# Fitting an antibody to a mixed hydrophobic and basic surface

The site on this head-tail adaptor protein posed a mixed chemical problem: hydrophobic side chains lay among arginines and lysines, beside exposed strand backbone. A binder had to cover the nonpolar surface while giving polar groups partners in place of water.

Target sequence: MSDKPLNPGDLNCRVILREVKSGRGPLGEVLPAAPVVMGKAWAKIEPISNRKIRSADQQQIVETCLFTLYPRRDISIDWQIVTTAGVFTVRVVDRVSHADRILITGEADIRHDRTEP

Starting antibody Fv: VH: EVQLLESGGGLVQPGGSLRLSCAASGFTFSNYSMSWVRQAPGKGLEWVSSIWAIEGLKYYADSVKGRFTISRDNSKNTLYLQMNSLRAEDTAVYYCARLYPPIYTPNDGDIVWGQGTTVTVSS VL: QAVLTQPASLSASPGASASLTCTLRSGISVGEYEIYWYQQKPGSPPQYLLRYFSDKLKQQGSGVPSRFSGSKDASANAGILLISGLQSEDEADYYCMIELGRDDVFGGGTKLTVL

Folding the sequences together gives this model.
Amino acid sequence: MSDKPLNPGDLNCRVILREVKSGRGPLGEVLPAAPVVMGKAWAKIEPISNRKIRSADQQQIVETCLFTLYPRRDISIDWQIVTTAGVFTVRVVDRVSHADRILITGEADIRHDRTEP
Amino acid sequence: EVQLLESGGGLVQPGGSLRLSCAASGFTFSNYSMSWVRQAPGKGLEWVSSIWAIEGLKYYADSVKGRFTISRDNSKNTLYLQMNSLRAEDTAVYYCARLYPPIYTPNDGDIVWGQGTTVTVSS
Amino acid sequence: QAVLTQPASLSASPGASASLTCTLRSGISVGEYEIYWYQQKPGSPPQYLLRYFSDKLKQQGSGVPSRFSGSKDASANAGILLISGLQSEDEADYYCMIELGRDDVFGGGTKLTVL
């Protein structure tokens, strides 16, 4: 990781943070509850990867982005980060590599997120 | 030049309804979150409602939930506030405000206020 | 207990500095919030001044003089608006605001008098 100070202008995207809690169905199965908006944050958004997932005759593209935010303690795995490009599910929250920022890895269901000309 | 112009205020009896409009110009309206903020005579600023650019999410102060509805028409560059079941405590100057865009560019982060429209609720 | 508390009034002389405080309620840490500041002159709508999270994440409103600046006092759990080189035109009401979850929350405002 670079040891460079966080550049203030780099956090230029306003994103919405949503908590998604696990719930239980009538048979005790784990089900996601409806998302609850917890707030907004400034973020730097960097694409990390795109990978294609083939299931039957369907093709699914999974986009992974790195989100850099100022420190906060509430965001957790399985939360969502809502952007203009789509909704990303939080997979990793790194609070330890840097004292002045947090790094979040999020994955998107981009089949829903793209409009082509 | 960014401009916001509110209209639709007036005198109304308790229990009545009004619809406020905010005509926007000078920026790409659909990119910005928008809000309504009110100010009762001689009092401070009170947030009423916001509509966020991302997903069009709508939020309301507890004092207006169930009575007020925020909406926008991106094709007309207009923000609306439908106010139903009005009460005396809703008497205020109502301002619309342009918040920030979802993607920051230099100097795009200014919050812009309209001139306000007056709502008077009295019997 | 109010979420944001501002003193009702403050007086200062032309050319001096004024330090306007915006104190967050116990249980809400100023270090976690971006503080927005607005100026309102009598009979006019509010005007955006600036927002401040840290020295590395802040934004000055267009056309707002550099003598207006934001900071935080962590020991007082407060956002600070500093106005240096006070001019008579700075006489106004000043409001702070934070985004608390889904809500925007304003302070009660401070009337600044320049004597």
């Amino acid at each position: 990781m670079s040891d460079k100070p966080l550049n203030p202008g780099d956090l230029n995207c306003r994103v919405i943070l949503r908590e998604v809690k696990s719930g239980r169905g009538p048979l005790g199965e784990v089900l996601p509850a409806a998302p609850v908006v917890m707030g907004k944050a400034w973020a730097k958004i960097e694409p990390i990867s795109n990978r294609k997932i083939r299931s039957a005759d369907q093709q699914q593209i999974v986009e992974t982005c790195l989100f850099t935010l100022y420190p906060r303690r509430d965001i957790s795995i399985d939360w969502q980060i809502v952007t203009t490009a789509g909704v990303f599910t939080v997979r990793v929250v790194d609070r330890v590599s840097h004292a002045d920022r947090i790094l979040i890895t999020g994955e998107a269901d981009i089949r829903h997120d793209r409009t082509e000309p | 030049e960014v401009q916001l112009l509110e209209s639709g205020g007036g005198l109304v009896q308790p229990g009545g309804s009004l619809r406020l409009s905010c005509a926007a110009s000078g920026f790409t309206f659909s990119n910005y979150s928008m809000s309504w903020v009110r100010q009762a005579p001689g009092k401070g600023l009170e947030w009423v409602s916001s509509i966020w650019a991302i997903e069009g999410l709508k939020y309301y102060a507890d004092s207006v939930k169930g009575r007020f509805t925020i909406s926008r028409d991106n094709s007309k560059n207009t923000l609306y506030l439908q106010m139903n079941s009005l009460r005396a405590e809703d008497t205020a100057v109502y301002y619309c405000a342009r918040l920030y865009p979802p993607i920051y560019t230099p100097n795009d982060g200014d919050i812009v206020w309209g001139q306000g429209t007056t709502v008077t609720v009295s019997s | 207990q109010a979420v944001l508390t501002q003193p009702a009034s403050l007086s200062a002389s032309p050319g001096a500095s004024a330090s306007l405080t915006c104190t967050l309620r116990s249980g809400i840490s100023v270090g976690e919030y971006e503080i927005y500041w607005y100026q309102q002159k009598p009979g006019s709508p509010p005007q955006y001044l600036l927002r401040y999270f840290s020295d590395k994440l802040k934004q000055q409103g267009s056309g707002v003089p550099s003598r207006f600046s934001g900071s935080k006092d962590a020991s007082a759990n407060a956002g600070i608006l500093l106005i240096s080189g006070l001019q008579s035109e700075d006489e106004a009401d000043y409001y702070c605001m934070i985004e608390l979850g889904r809500d925007d929350v304003f302070g009660g405002g401070t009337k600044l008098t320049v004597l």

All structures and effects on binding described here were computed, not measured. H: and L: mark the heavy and light chains, each numbered sequentially, and unprefixed residues belong to the target.

In the starting model, CDR-H2 covered I16 and V37, CDR-H3 paired its backbone with N12 and R14, and the light chain reached R14, K40, W42 and Y70. Each trial was compared with the parent, the best design up to that point.

## Trial 1: L:R102T

L:R102T was expected to help and became the parent. Both side chains at this CDR-L3 position rested against V37, although elsewhere H:I54 lost V82 and L:K56 lost its salt bridge to D100. Threonine may have supplied the useful contact without bringing a flexible positive charge toward a basic surface.

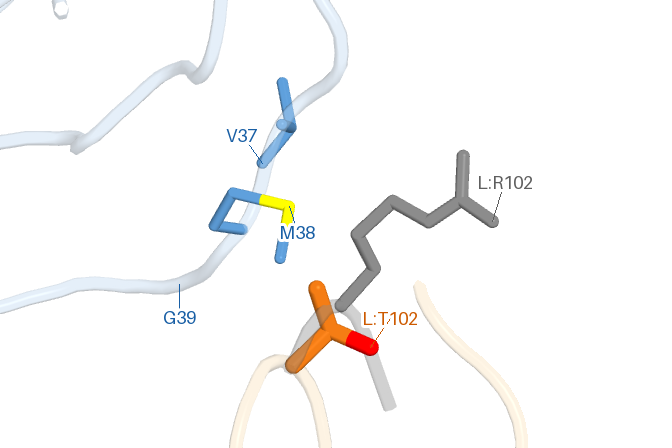
L:R102T near V37, M38 and G39, with the old side chain gray, the new one orange and target residues blue. The close-ups each come from a single predicted structure, whose polar contacts are dashed; the text counts only contacts that most of the models share.

## Trial 2: L:E99D

The calculation strongly disfavored L:E99D. This CDR-L3 glutamate had formed salt bridges with R14 and K40, whereas the variant could not be placed reliably. Aspartate kept the charge but was one methylene shorter, suggesting that reach mattered.

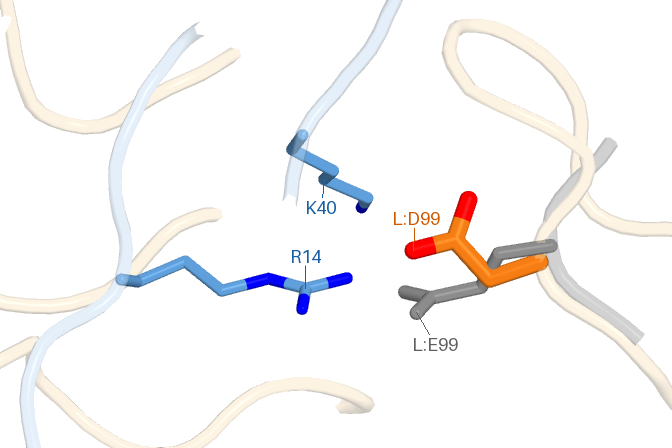
L:E99D laid onto the parent's pose, beside R14 and K40.

## Trial 3: L:T102A

L:T102A left predicted binding about the same, so threonine stayed. Alanine still met V37, but the pose shifted, separating H:I54 from I16 and breaking the salt bridge between L:E32 and R73. The threonine hydroxyl appeared dispensable.

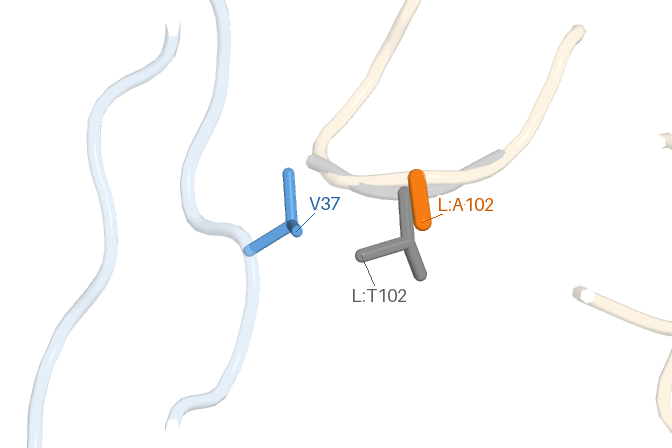
L:T102A beside V37, with the parent laid onto the new pose.

## Trial 4: L:E32A

The L:E32A variant was expected to be a much weaker binder. In CDR-L1, glutamate had lain against R72 and formed a salt bridge with R73. Alanine offered neither its charge nor its length, which may explain why no dependable pose emerged.

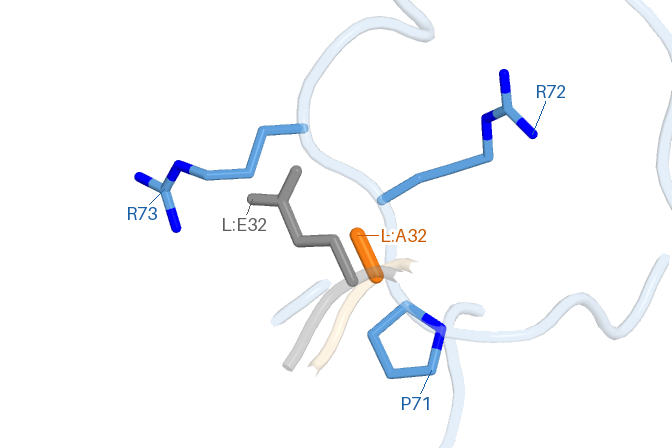
L:E32A on the parent's pose, near P71, R72 and R73.

## Trial 5: L:E99Y

L:E99Y was expected to hurt greatly. A bulky, neutral ring replaced the carboxylate that had paired with R14 and K40, and the binder's placement became uncertain. Lost charge, crowding or both could have been responsible.

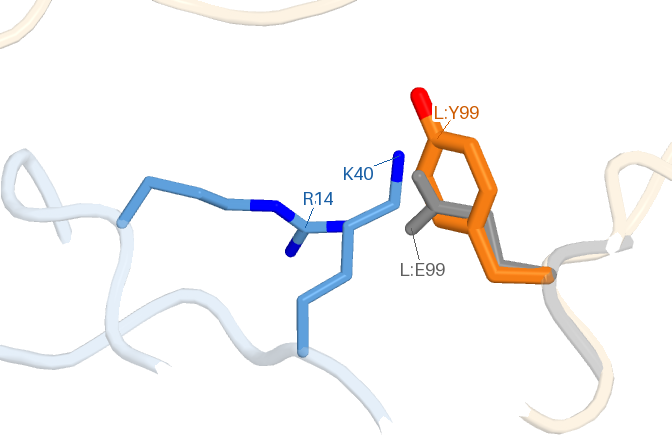
L:E99Y on the parent's pose, with R14 and K40.

## Trial 6: H:I103G

H:I103G was heavily disfavored by the calculation. This CDR-H3 isoleucine had only grazed N12, C13 and T84, yet glycine left the pose unresolved. Because both neighbors made backbone hydrogen bonds to the target, added flexibility between them may have been costly.

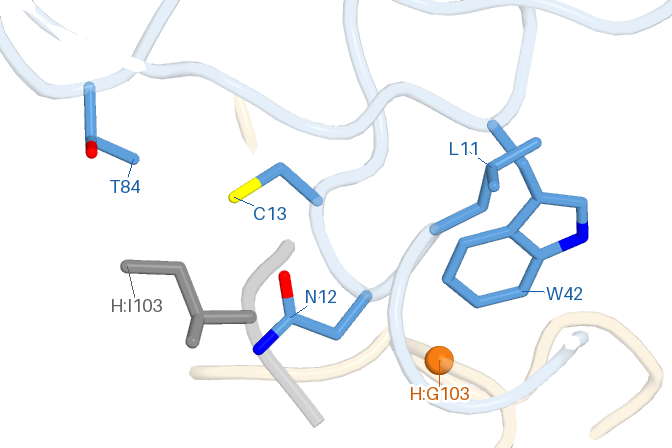
H:I103G on the parent's pose, near N12, C13 and T84.

## Trial 7: L:E99Q

With L:E99Q, the design was expected to be a far weaker binder. Glutamine preserved glutamate's length but could not form its salt bridges to R14 and K40, and no reliable complex resulted. Together with aspartate and tyrosine, it suggested a need for both charge and reach.

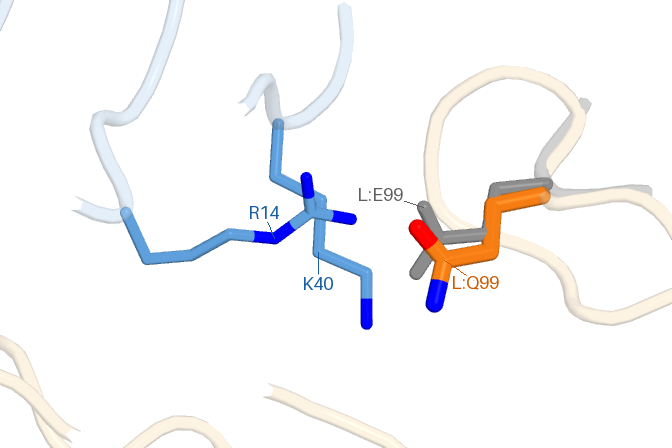
L:E99Q superimposed on the parent's pose, beside R14 and K40.

## Trial 8: L:T102D

L:T102D was expected to hurt substantially. Threonine had leaned on V37, while the aspartate variant had no trustworthy placement. Stripping water from a carboxylate beside valine was probably expensive. With arginine also inferior and alanine tolerated, the position seemed to prefer small, uncharged residues.

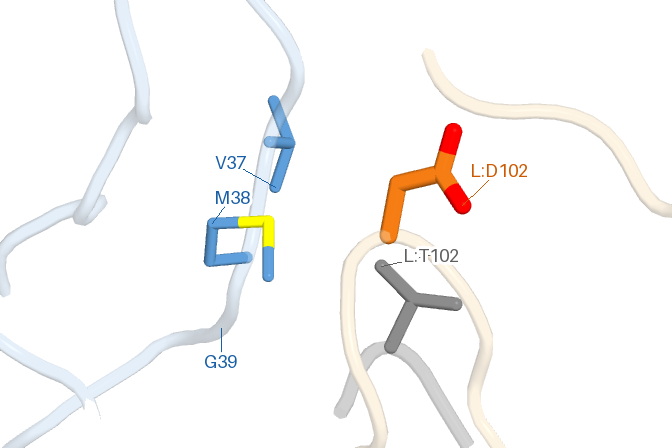
L:T102D near V37, M38 and G39.

## Trial 9: L:R51I

The calculation sharply disfavored L:R51I. This framework arginine had merely brushed W42, but isoleucine left the binding geometry uncertain. So slight a contact did not explain the result, although arginine may have supported the surrounding loops.

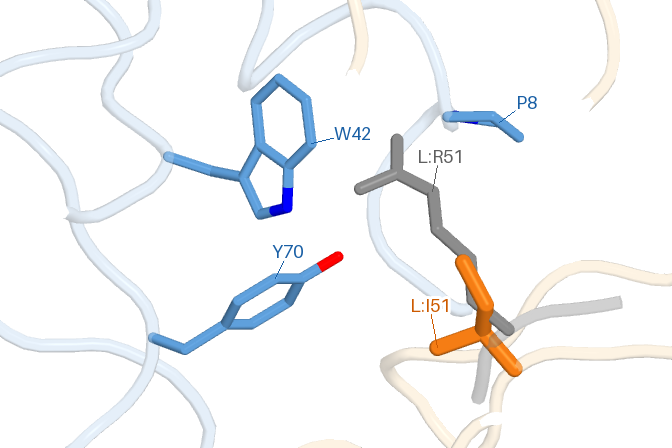
L:R51I with P8, W42 and Y70.

## Trial 10: L:D104Q

L:D104Q was expected to give a much weaker binder. The CDR-L3 aspartate had no persistent target contact, so contacts could not explain why the variant lacked a reliable pose. Its charge may have organized the loop or complemented the basic site from a distance.

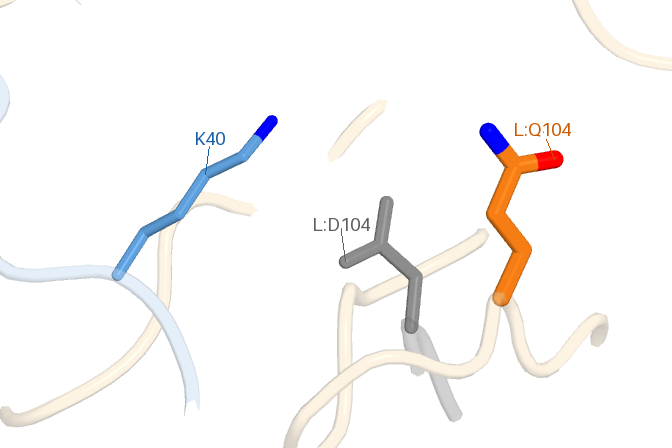
L:D104Q shown with K40.

## Trial 11: H:P102K

H:P102K was about neutral in the calculation, and proline was retained. Lysine kept this CDR-H3 position's backbone hydrogen bond with R14 and its contact with T84, while H:I103 settled against N12. The proline ring was apparently unnecessary for that pairing.

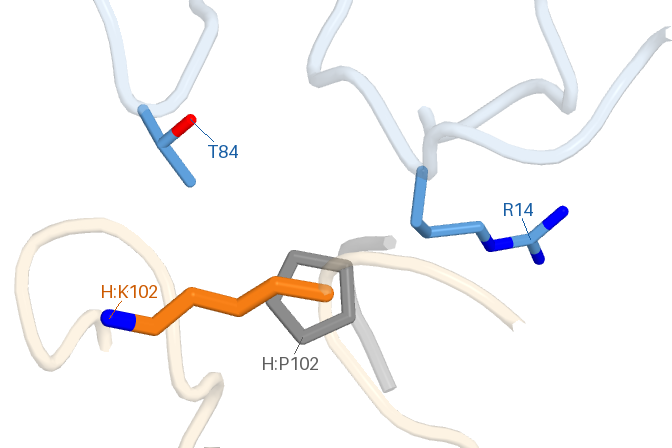
H:P102K beside R14 and T84.

## Trial 12: H:E55V

H:E55V was expected to hurt severely. The CDR-H2 glutamate had touched V82 in the parent, and the valine variant could not be positioned with confidence. Glutamate had also formed a salt bridge with R18 in the starting model, so losing charge near that arginine was a plausible cause.

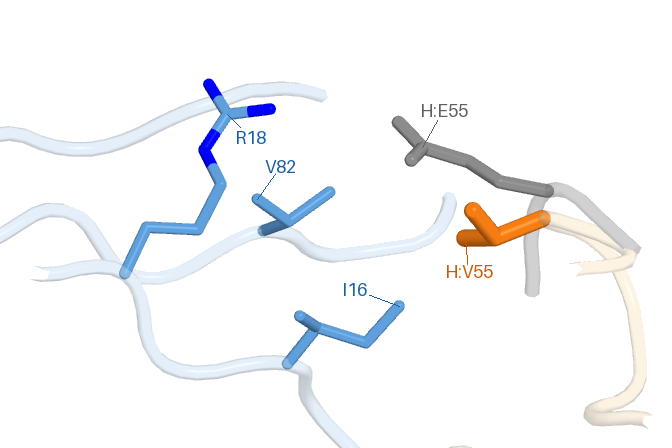
H:E55V on the parent's pose, near I16, R18 and V82.

## Trial 13: H:Y104V

The calculation favored H:Y104V, which joined L:R102T in the parent. Like tyrosine, valine at this CDR-H3 position contacted W42 and paired its backbone with N12. The unchanged contacts did not explain the gain, though valine's preference for extended backbone may have suited the pairing.

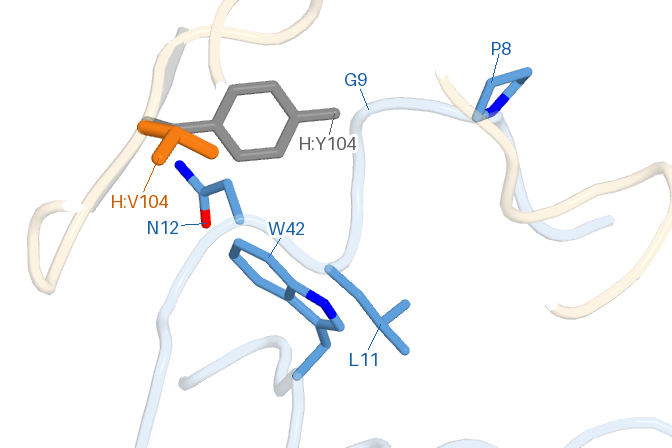
H:Y104V among L11, N12 and W42.

## Trial 14: L:L57Y

The L:L57Y variant was expected to be a much stronger binder and became the parent. In CDR-L2, leucine had contacted W42 and Y70, with a backbone hydrogen bond to the latter. Tyrosine instead lay against L11 and Y70. L:E34 gained packing and a hydrogen bond with Y70, and L:F53 reached P71, while H:E55 lost V82. The larger ring may have seated the light chain better on this hydrophobic patch.

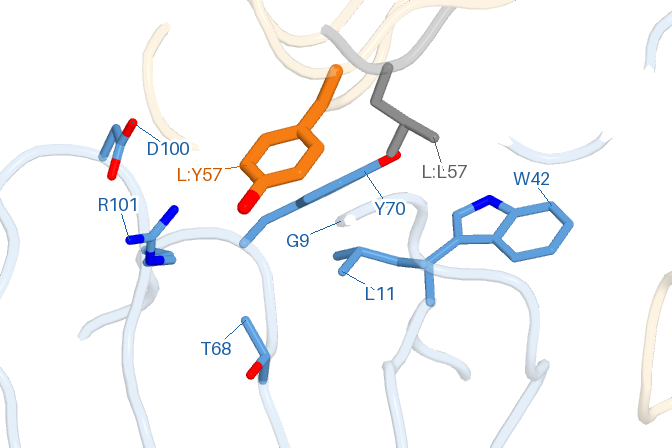
L:L57Y among L11, W42, Y70 and D100.

## Trial 15: H:P102I

H:P102I was expected to hurt. Isoleucine preserved the R14 hydrogen bond and T84 contact, but H:V104 lost a backbone hydrogen bond to N12 and H:I54 lost T83. In exchange, H:E55 regained V82, L:Y57 hydrogen-bonded to the D100 backbone, and L:K56 left the like-charged R101. Since lysine had been tolerated, branching close to the backbone may have disturbed the loop's fit.

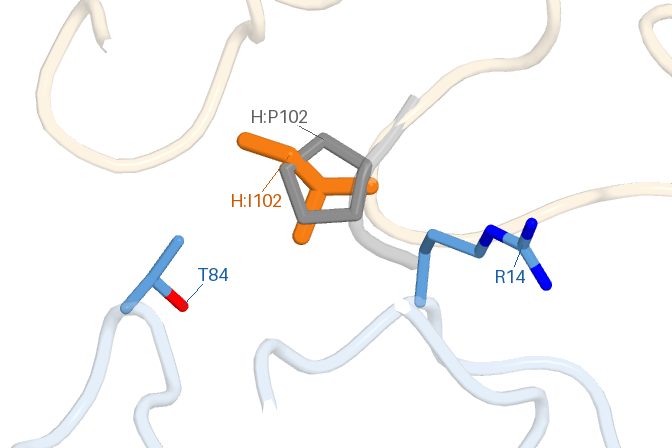
H:P102I beside R14 and T84.

## Trial 16: H:Y100M

The calculation disfavored H:Y100M. Both residues at this CDR-H3 position met W42, and H:E55 regained V82, so no lost contact accounted for the decline. A rigid aromatic ring may have fitted tryptophan better than flexible methionine did.

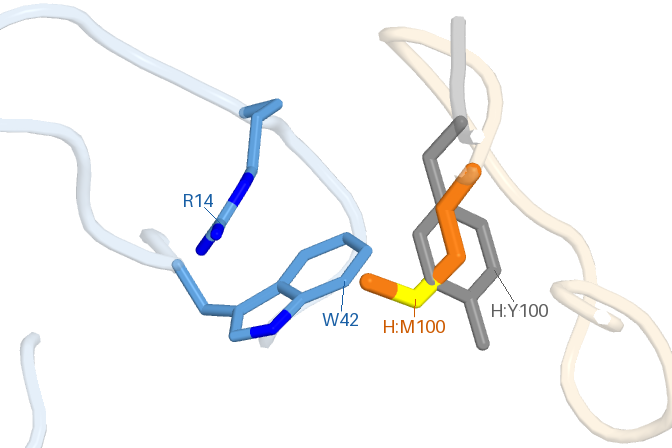
H:Y100M near R14 and W42.

## Trial 17: H:P106N

H:P106N was expected to make little difference and was not kept. The CDR-H3 proline had skimmed target residue L6, while asparagine found no lasting partner. Elsewhere, L:R51 gained a hydrogen bond to Y70. The substitution appeared peripheral to the interface.

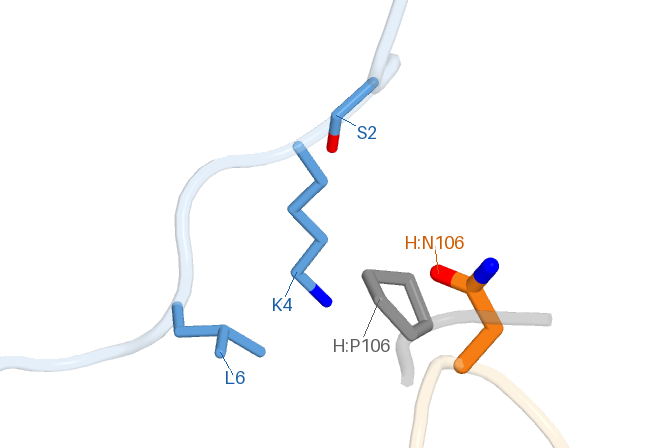
H:P106N with target residues S2, K4 and L6.

## The resulting design: L:R102T/H:Y104V/L:L57Y

The best design came from trial 14. It had a confidently modelled interface and was expected to be a far stronger binder than the start.

Final sequence: VH: EVQLLESGGGLVQPGGSLRLSCAASGFTFSNYSMSWVRQAPGKGLEWVSSIWAIEGLKYYADSVKGRFTISRDNSKNTLYLQMNSLRAEDTAVYYCARLYPPIVTPNDGDIVWGQGTTVTVSS VL: QAVLTQPASLSASPGASASLTCTLRSGISVGEYEIYWYQQKPGSPPQYLLRYFSDKYKQQGSGVPSRFSGSKDASANAGILLISGLQSEDEADYYCMIELGTDDVFGGGTKLTVL

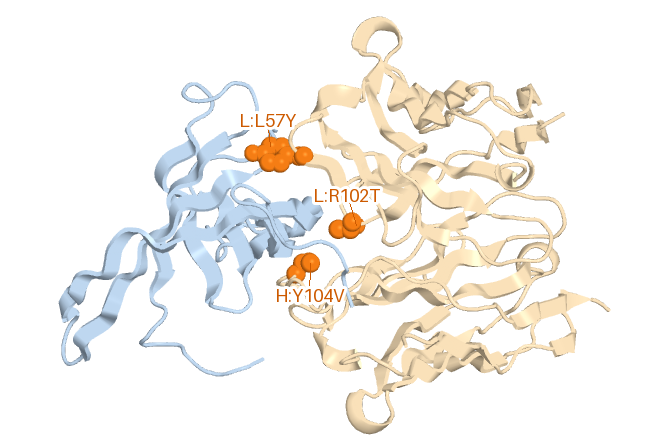
The final complex, with the target pale blue, the binder pale orange and the side chains of L:R102T/H:Y104V/L:L57Y as orange spheres.

## What this target wanted from a binder

The predictions favored aromatic residues on the hydrophobic patch: L:Y57 against L11 and Y70, and H:Y100 against W42. H:W52, H:I54, L:E34 and L:F53 also carried the modelled interface but were never varied. Beside V37, L:102 did best with small, uncharged threonine or alanine.

For backbone pairing with N12 and R14, the calculation preferred proline or lysine over isoleucine at H:102, isoleucine over glycine at H:103, and valine over tyrosine at H:104. It also favored glutamates facing the target's arginines: L:E99 at R14, L:E32 near R73 and H:E55 at R18.

The substitutions to avoid were those that neutralized these acids, shortened L:E99 or put a charge beside V37. The predictions also favored keeping L:R51 and L:D104, whose sparse contacts had not made them safe to replace.